Student: A phenylalanine on one of the target's strands lies against the second helix of a 63-residue minibinder. The target is a Mycobacterium LysR substrate binding domain protein.

Target sequence: MILTATNSEHAIAAVRGGAADLGFVENPGPPKGLGSCVVGHDELVIVVPPGHKWTRRAHPVSAGELAQTPLVTREPRSGIRDSLTVALRQVLGDDVRQASPVLELSSAAAMRAAVLAGAGPAAMSRLAVADDLAVGRLSAVPVPELDLRRQFRAIWVGGRTPPAGAIRELLSHIRSG

Starting binder: MSRKEILEKFRSEVTSEMWEVYGRRILLYLFEIVDKYGVDIEISVFDNKGKLKSKLKVESENR

The two are predicted to dock like this:
Amino acid sequence: MILTATNSEHAIAAVRGGAADLGFVENPGPPKGLGSCVVGHDELVIVVPPGHKWTRRAHPVSAGELAQTPLVTREPRSGIRDSLTVALRQVLGDDVRQASPVLELSSAAAMRAAVLAGAGPAAMSRLAVADDLAVGRLSAVPVPELDLRRQFRAIWVGGRTPPAGAIRELLSHIRSG
Amino acid sequence: MSRKEILEKFRSEVTSEMWEVYGRRILLYLFEIVDKYGVDIEISVFDNKGKLKSKLKVESENR
């Protein structure tokens, strides 16, 4: 049995091509032509330092305002950056133009430091910032127009149920634990 | 490579937050499955550009 831990595009290719028996993907929706099941959840959160103007105003941040705001971002082709772009397109259309990033950074730690230093807001994984949100080091800003939910999916070649035996039992453990 | 070393190497090489949160549990269940079914499993870890970083072989202890 061969597993792959990679980005969603390469995981799909590996499973389709028979290089892996089981893969995992982070995007919403099942990949075309593959069996899949949800095994985990995340969401993007727009984070700012405490006291940021977006935390002190009565009206929520719109998708348009977010798109026009220079953000602290990850590198191109990161799943986080791509997920935000997809969510914005779903609301504003495929031709939406996002403002240029204020910074492009290659780690969650660097992004948190830049946000704390006031460089700009960021879209980050709730899983990556859960502790910061809980202790108030960062504040979450709602953007109600956007669907920022993400799913972690197992994928395999075949029908709606995974192959009997080791793969099925593994996925049963993952989903129940 | 020991199962502890496999966990550490896997953790150090994955770059996704969801893999960081769920990956250890997946590997622990994998170890149980390997032993239960008497199979060997190969885990391939790739970077964001699709380049292979490592192959981690998990062998059954029931051979």

Tutor: That is the target's Phe24, touched by the binder's Trp19 and Ile26. All structures and binding effects here are computed, not measured. Mutations are always in the binder, and each trial builds on, and is compared with, the best design so far.

Student: Is V14L an upgrade for binding?

Tutor: No, it's a predicted sideways move and isn't kept. This loop valine grazes the target's Ala5. The longer leucine rests against it, to no apparent benefit.

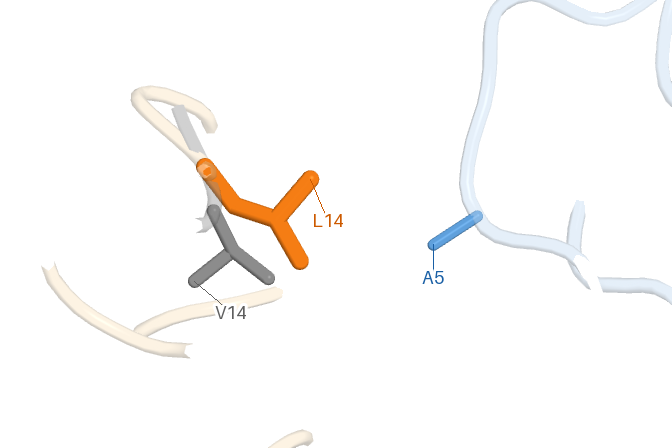
V14L beside the target's Ala5, with the old side chain gray, the new one orange and target residues blue. Throughout, dashed lines are the polar contacts of just the one model drawn; a bond that most other predictions lack is treated as absent in the text.

Student: Which direction does affinity move with E17H+K36R?

Tutor: Nowhere in the predictions, so neither stays. In the second helix, His17 trades glutamate's salt bridge with the target's Arg74 for hydrogen bonds to its Asp42 and Ser83, perhaps an even exchange. Arg36, positive like lysine, preserves the salt bridge to the target's Glu169.

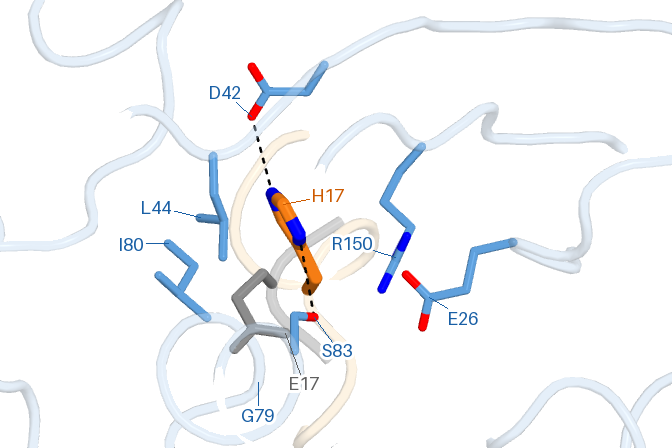
E17H near the target's Asp42, Leu44, Ile80 and Ser83, with the old binder laid onto the new pose.

Student: Is S16D+W19Y likely to make the binder stickier?

Tutor: Yes, it's predicted stickier and becomes the best design so far. Yet loop residue 16 loses its hydrogen bond to the target's Glu26, and Tyr19 gives up tryptophan's contacts with the target's Ala5, Phe24 and Phe152. The binder shifts, bringing its Phe10 against both phenylalanines and costing its Glu17 the salt bridge. The new seating may explain the gain, but neither mutation can be credited alone.

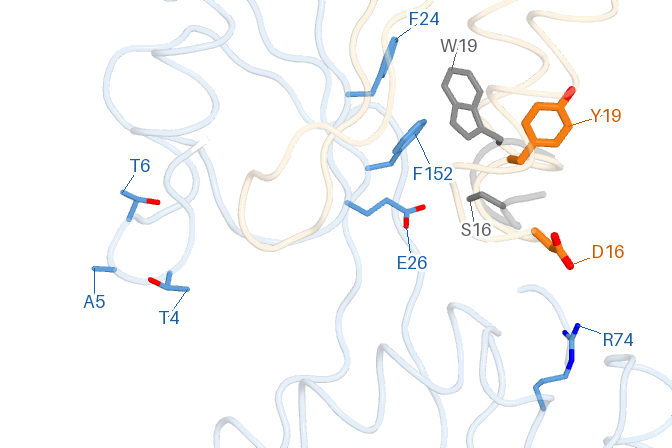
S16D+W19Y with the target's Ala5, Phe24, Glu26, Arg74 and Phe152.

Student: Is I26L+E42D+G50R an upgrade?

Tutor: No, it's a large predicted downgrade and is discarded. Leu26, in the second helix, loses the target's Phe152. The binder's first strand, which initially paired with the target's first few residues, now runs along its Asp21 and Leu22. Asp42 keeps those backbone bonds but puts negative charge near that aspartate. Lost packing or repulsion could be responsible, while loop residue Arg50 hardly reaches the target.

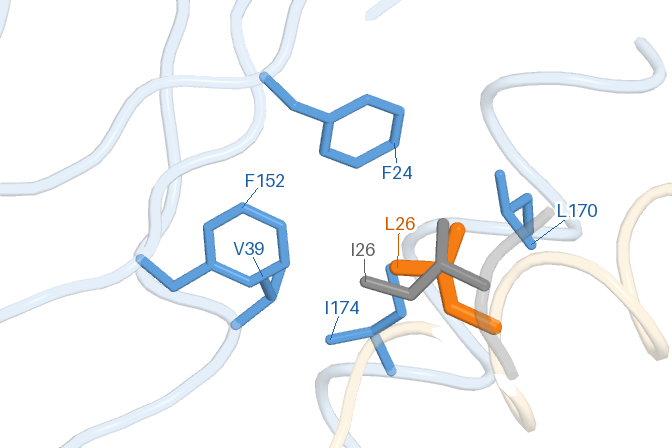
I26L among the target's Phe24, Val39, Phe152 and Ile174.

Student: Where does affinity go with F10H+I26T+K49W?

Tutor: Sharply downward in the predictions, so we leave these behind. No reliable pose emerges, so only the old contacts can guide us. The binder's Phe10 and Ile26 both lay against the target's Phe24 and Phe152, oily surfaces that probably suit histidine and threonine poorly. Its loop residue Lys49 only brushed the target's Asn7.

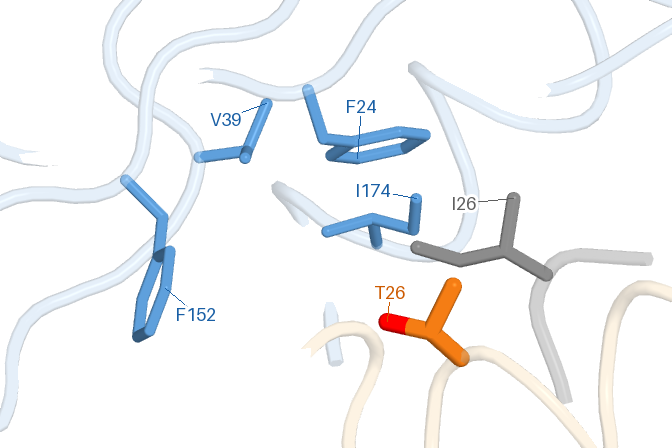
The I26T site with the target's Phe24, Val39, Phe152 and Ile174.

Student: Would M18F+F46L+K55Q make it stickier?

Tutor: No, predicted binding is about unchanged, and none is kept. Phe18, in the second helix, retains methionine's neighbors and adds the target's His41. Leu46 covers less surface but preserves the strand's backbone bonding to the target's Phe24. Gln55, on the second strand, gains a hydrogen bond to the backbone of the target's Ala19. Gains and losses may cancel.

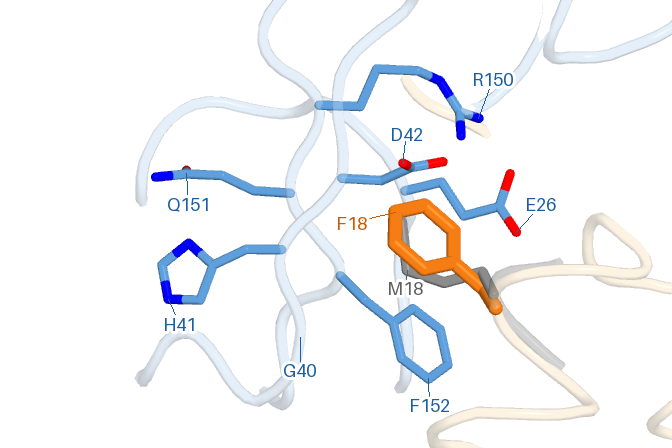
M18F with the target's Glu26, His41, Asp42, Arg150 and Phe152.

Student: Does T15R+I33R+K55V count as an upgrade?

Tutor: No, it's a severe predicted downgrade, rejected without a trustworthy pose. The binder's loop residue Thr15 hydrogen-bonded to the target's Glu26 and Arg150, and its Ile33 nestled against the target helix at Ala166 and Leu170. A long, charged arginine plausibly disrupts either spot. Its Lys55 had no lasting contact.

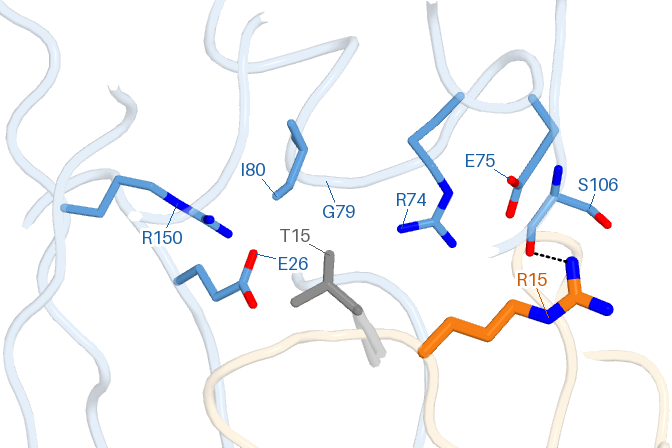
The T15R site with the target's Glu26, Gly79 and Arg150.

Student: Which way does affinity move with Y22F+K36I+V45M?

Tutor: Downward, by prediction, so these are dropped. Without its hydroxyl, helix residue 22 loses the hydrogen bond to the backbone of the target's His41. Ile36 forfeits the salt bridge to the target's Glu169. Met45 on the strand gains packing against the target's Phe24, apparently too little to compensate.

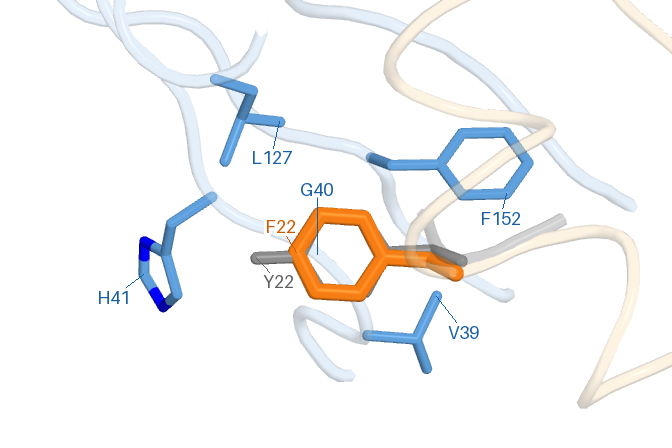
Y22F beside the target's Gly40, His41 and Phe152.

Student: Is E17L+I26T+K51D likely to be stickier?

Tutor: No, it's predicted far less sticky, has no dependable pose and is set aside. The binder's Glu17 lay against the target's Ser125, Leu127 and Ala128, while its Lys51 made no regular contact. I26T has now appeared in two such collapses, which suggests that this position needs hydrophobic bulk, though neither trial isolates it.

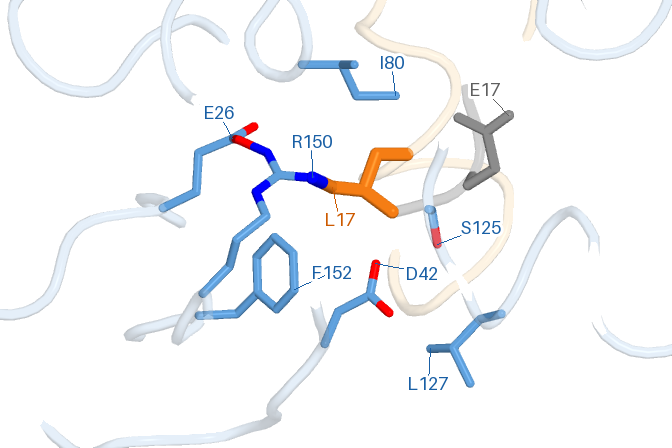
The E17L site with the target's Ser125, Leu127 and Arg150.

Student: Is K51F an upgrade?

Tutor: Yes, it's a predicted upgrade and becomes the best design so far. The binder's loop lysine made no lasting contact, whereas phenylalanine settles against the target's His10. This mutation comes alone, so it earns the credit, probably because its flat ring covers surface that the flexible lysine left exposed.

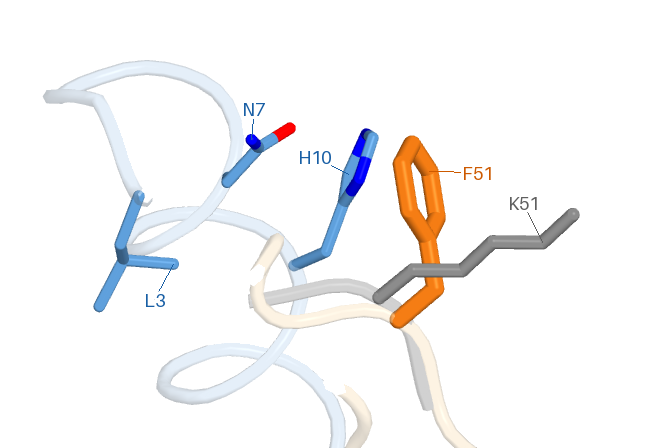
K51F with the target's Leu3, Asn7 and His10.

Student: What direction does affinity take with E17P+V21Y+E42N?

Tutor: Upward in the predictions, and all three carry forward. Pro17 sits against the target's Ser125 and Ala128 at the start of the binder's second helix, where proline is often comfortable. Tyr21 offers the target's Leu127 a broader side chain. Asn42 keeps the strand pairing without a charge near the target's Asp21. Elsewhere, the binder's Asp16 gains a salt bridge to the target's Arg150, though it also nears the negative Glu26, and the binder's Phe10 leaves both phenylalanines. The contributions can't be separated.

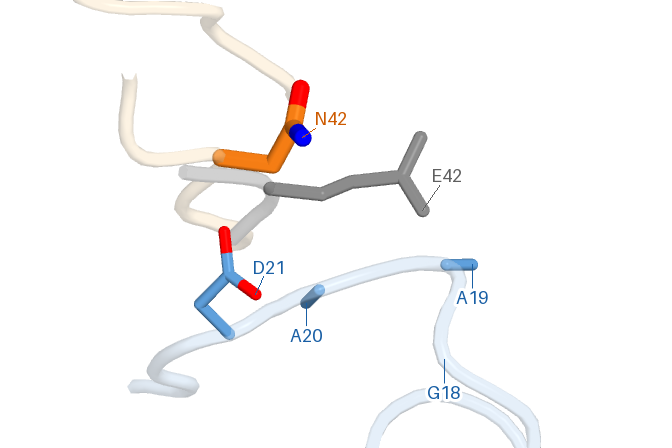
E42N beside the target's Ala19, Ala20 and Asp21.

Student: Would N42I+N48Y make the binder stickier?

Tutor: No, it's predicted much less sticky and is abandoned. The binder shifts, Ile42 loses the backbone bonds to the target's Asp21 and Leu22, and Ser44 loses its pairing with the target's Phe24. In the loop, Tyr48 lacks asparagine's backbone bond to the target's Asn7. The disrupted strand pairing probably matters, though either mutation could cause it.

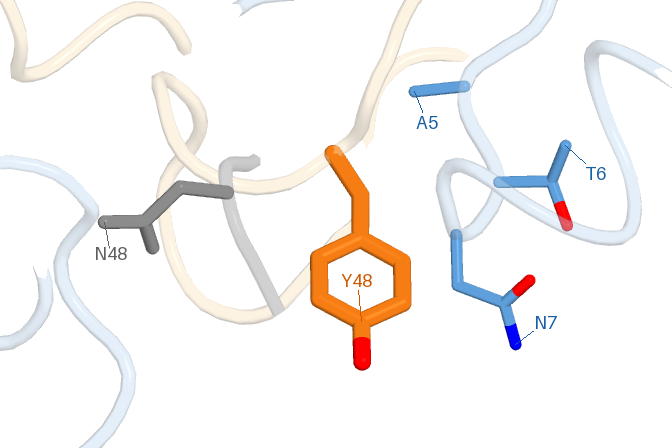
N48Y near the target's Ala5, Thr6 and Asn7, with the old binder laid onto the new pose.

Student: Is E13D+Y29E+N48S an upgrade?

Tutor: Yes, a predicted upgrade, giving a new best design so far. In the second helix, Glu29 adds a hydrogen bond to the target's His173, which tyrosine only leaned on, and that may help. Ser48 still touches the target's Glu26 but loses the bond to its Asn7. Asp13, in the first helix, stays clear of the target. The binder's Ile26 also regains the target's Phe152, so the cause is uncertain.

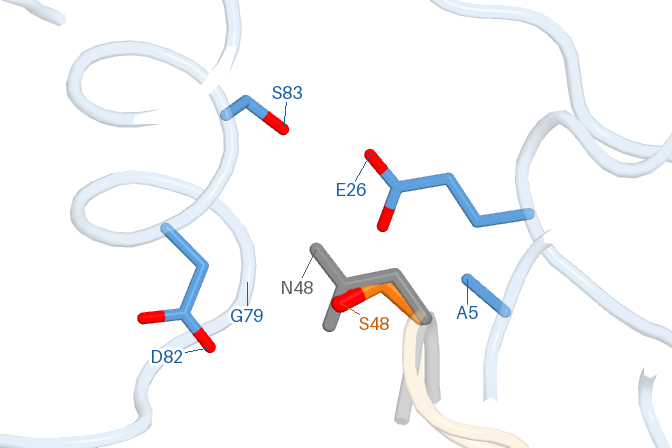
N48S with the target's Glu26, Gly79 and Asp82.

Student: Which direction does affinity move with Y19E+Y37D+I43K?

Tutor: Steeply downward, by prediction, so none survives. The binder's Tyr19 by now hydrogen-bonds to the target's Glu26, and its Tyr37 to the target's Glu169. Both replacements put negative charge beside those glutamates, which should repel. Lys43 loses isoleucine's packing against the target's Phe24, and the pose shifts. Any of these could contribute.

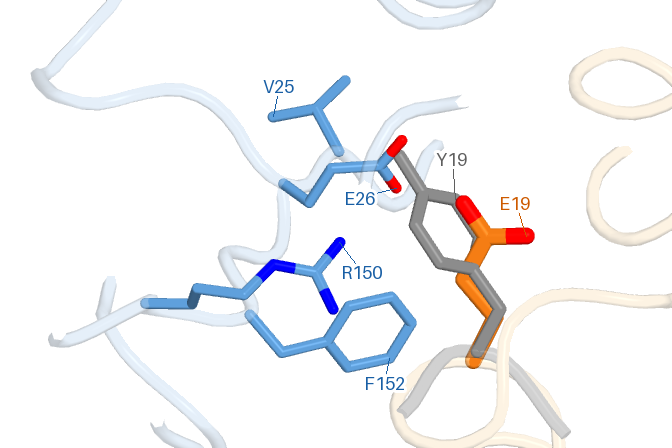
Y19E with the target's Glu26, Arg150 and Phe152.

Student: Is S44A likely to make it stickier?

Tutor: No, predicted binding is about the same, so serine stays. Alanine makes the same strand bonds with the target's Leu22 and Phe24. These use the backbone, which probably explains why the hydroxyl is dispensable.

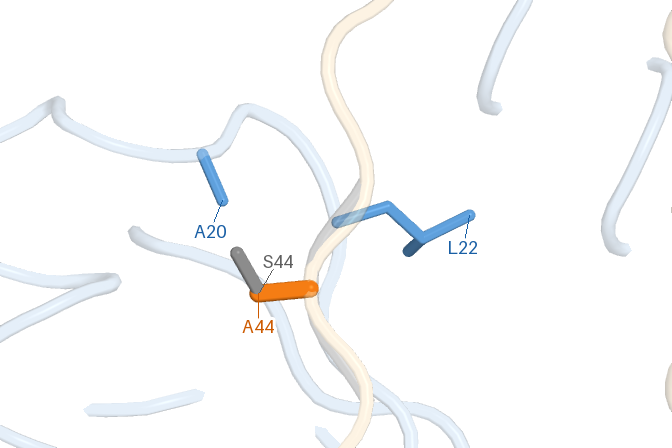
S44A near the target's Ala20 and Leu22.

Student: Is R11E+E20Q+I43V an upgrade?

Tutor: No, it's a predicted sideways move and isn't adopted. The binder's helix positions 11 and 20 have no persistent contact before or after. Val43, smaller but still hydrophobic, continues to touch the target's Phe24.

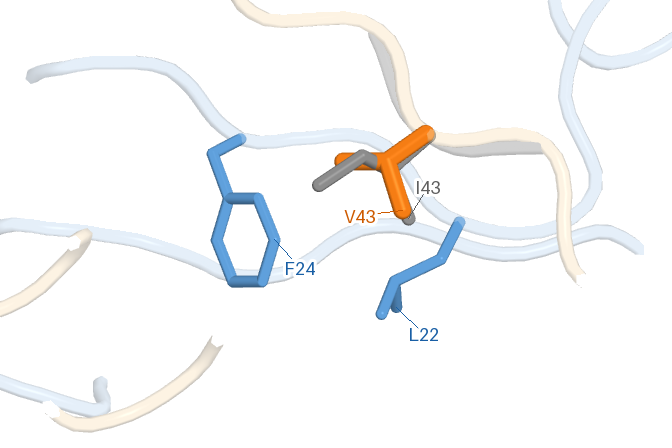
I43V with the target's Leu22 and Phe24.

Student: Which design comes out best overall?

Tutor: The one combining S16D+W19Y, K51F, E17P+V21Y+E42N and E13D+Y29E+N48S. It has a confidently modelled interface and is predicted to bind far better than the start, although its Phe51 is no longer among the clear contacts.

Final binder: MSRKEILEKFRSDVTDPMYEYYGRRILLELFEIVDKYGVDINISVFDSKGFLKSKLKVESENR

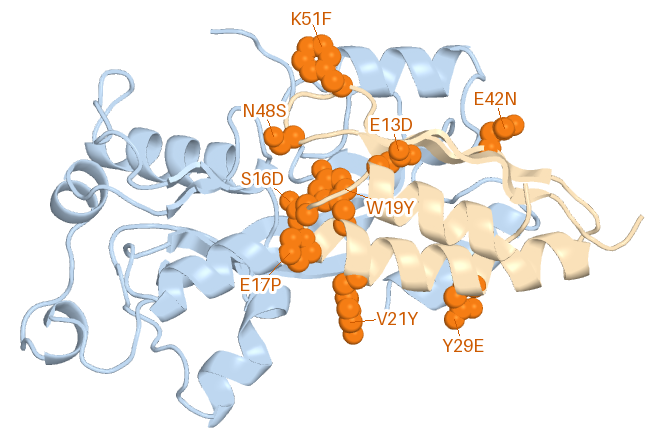
The whole final complex, with the target pale blue, the binder pale orange and side chains that differ from the start as orange spheres.

Student: So what does this target want from a binder?

Tutor: The predictions favor a strand, binder positions 42 to 46, paired with the target's backbone from Asp21 to Phe24, with neutral, polar asparagine at 42 and a hydrophobic side chain at 43. Beside it, they favor a helix with methionine or phenylalanine at 18 and isoleucine at 26 and 33, covering the target's Phe152, Phe24 and Leu170.

Around that core, they favor binder tyrosines at 19, 22 and 37 to hydrogen-bond with the target's Glu26, His41 backbone and Glu169. Threonine at 15, glutamate at 29 and a positive charge at 36 supply further polar contacts, and phenylalanine at 51 gives a predicted gain on its own.

They disfavor designs that break the strand pairing, put polar or charged side chains at 26, 33 or 43, or place acids at 19, 37 or 42 beside the target's own. Those warnings come from combined mutations, so each remains an inference.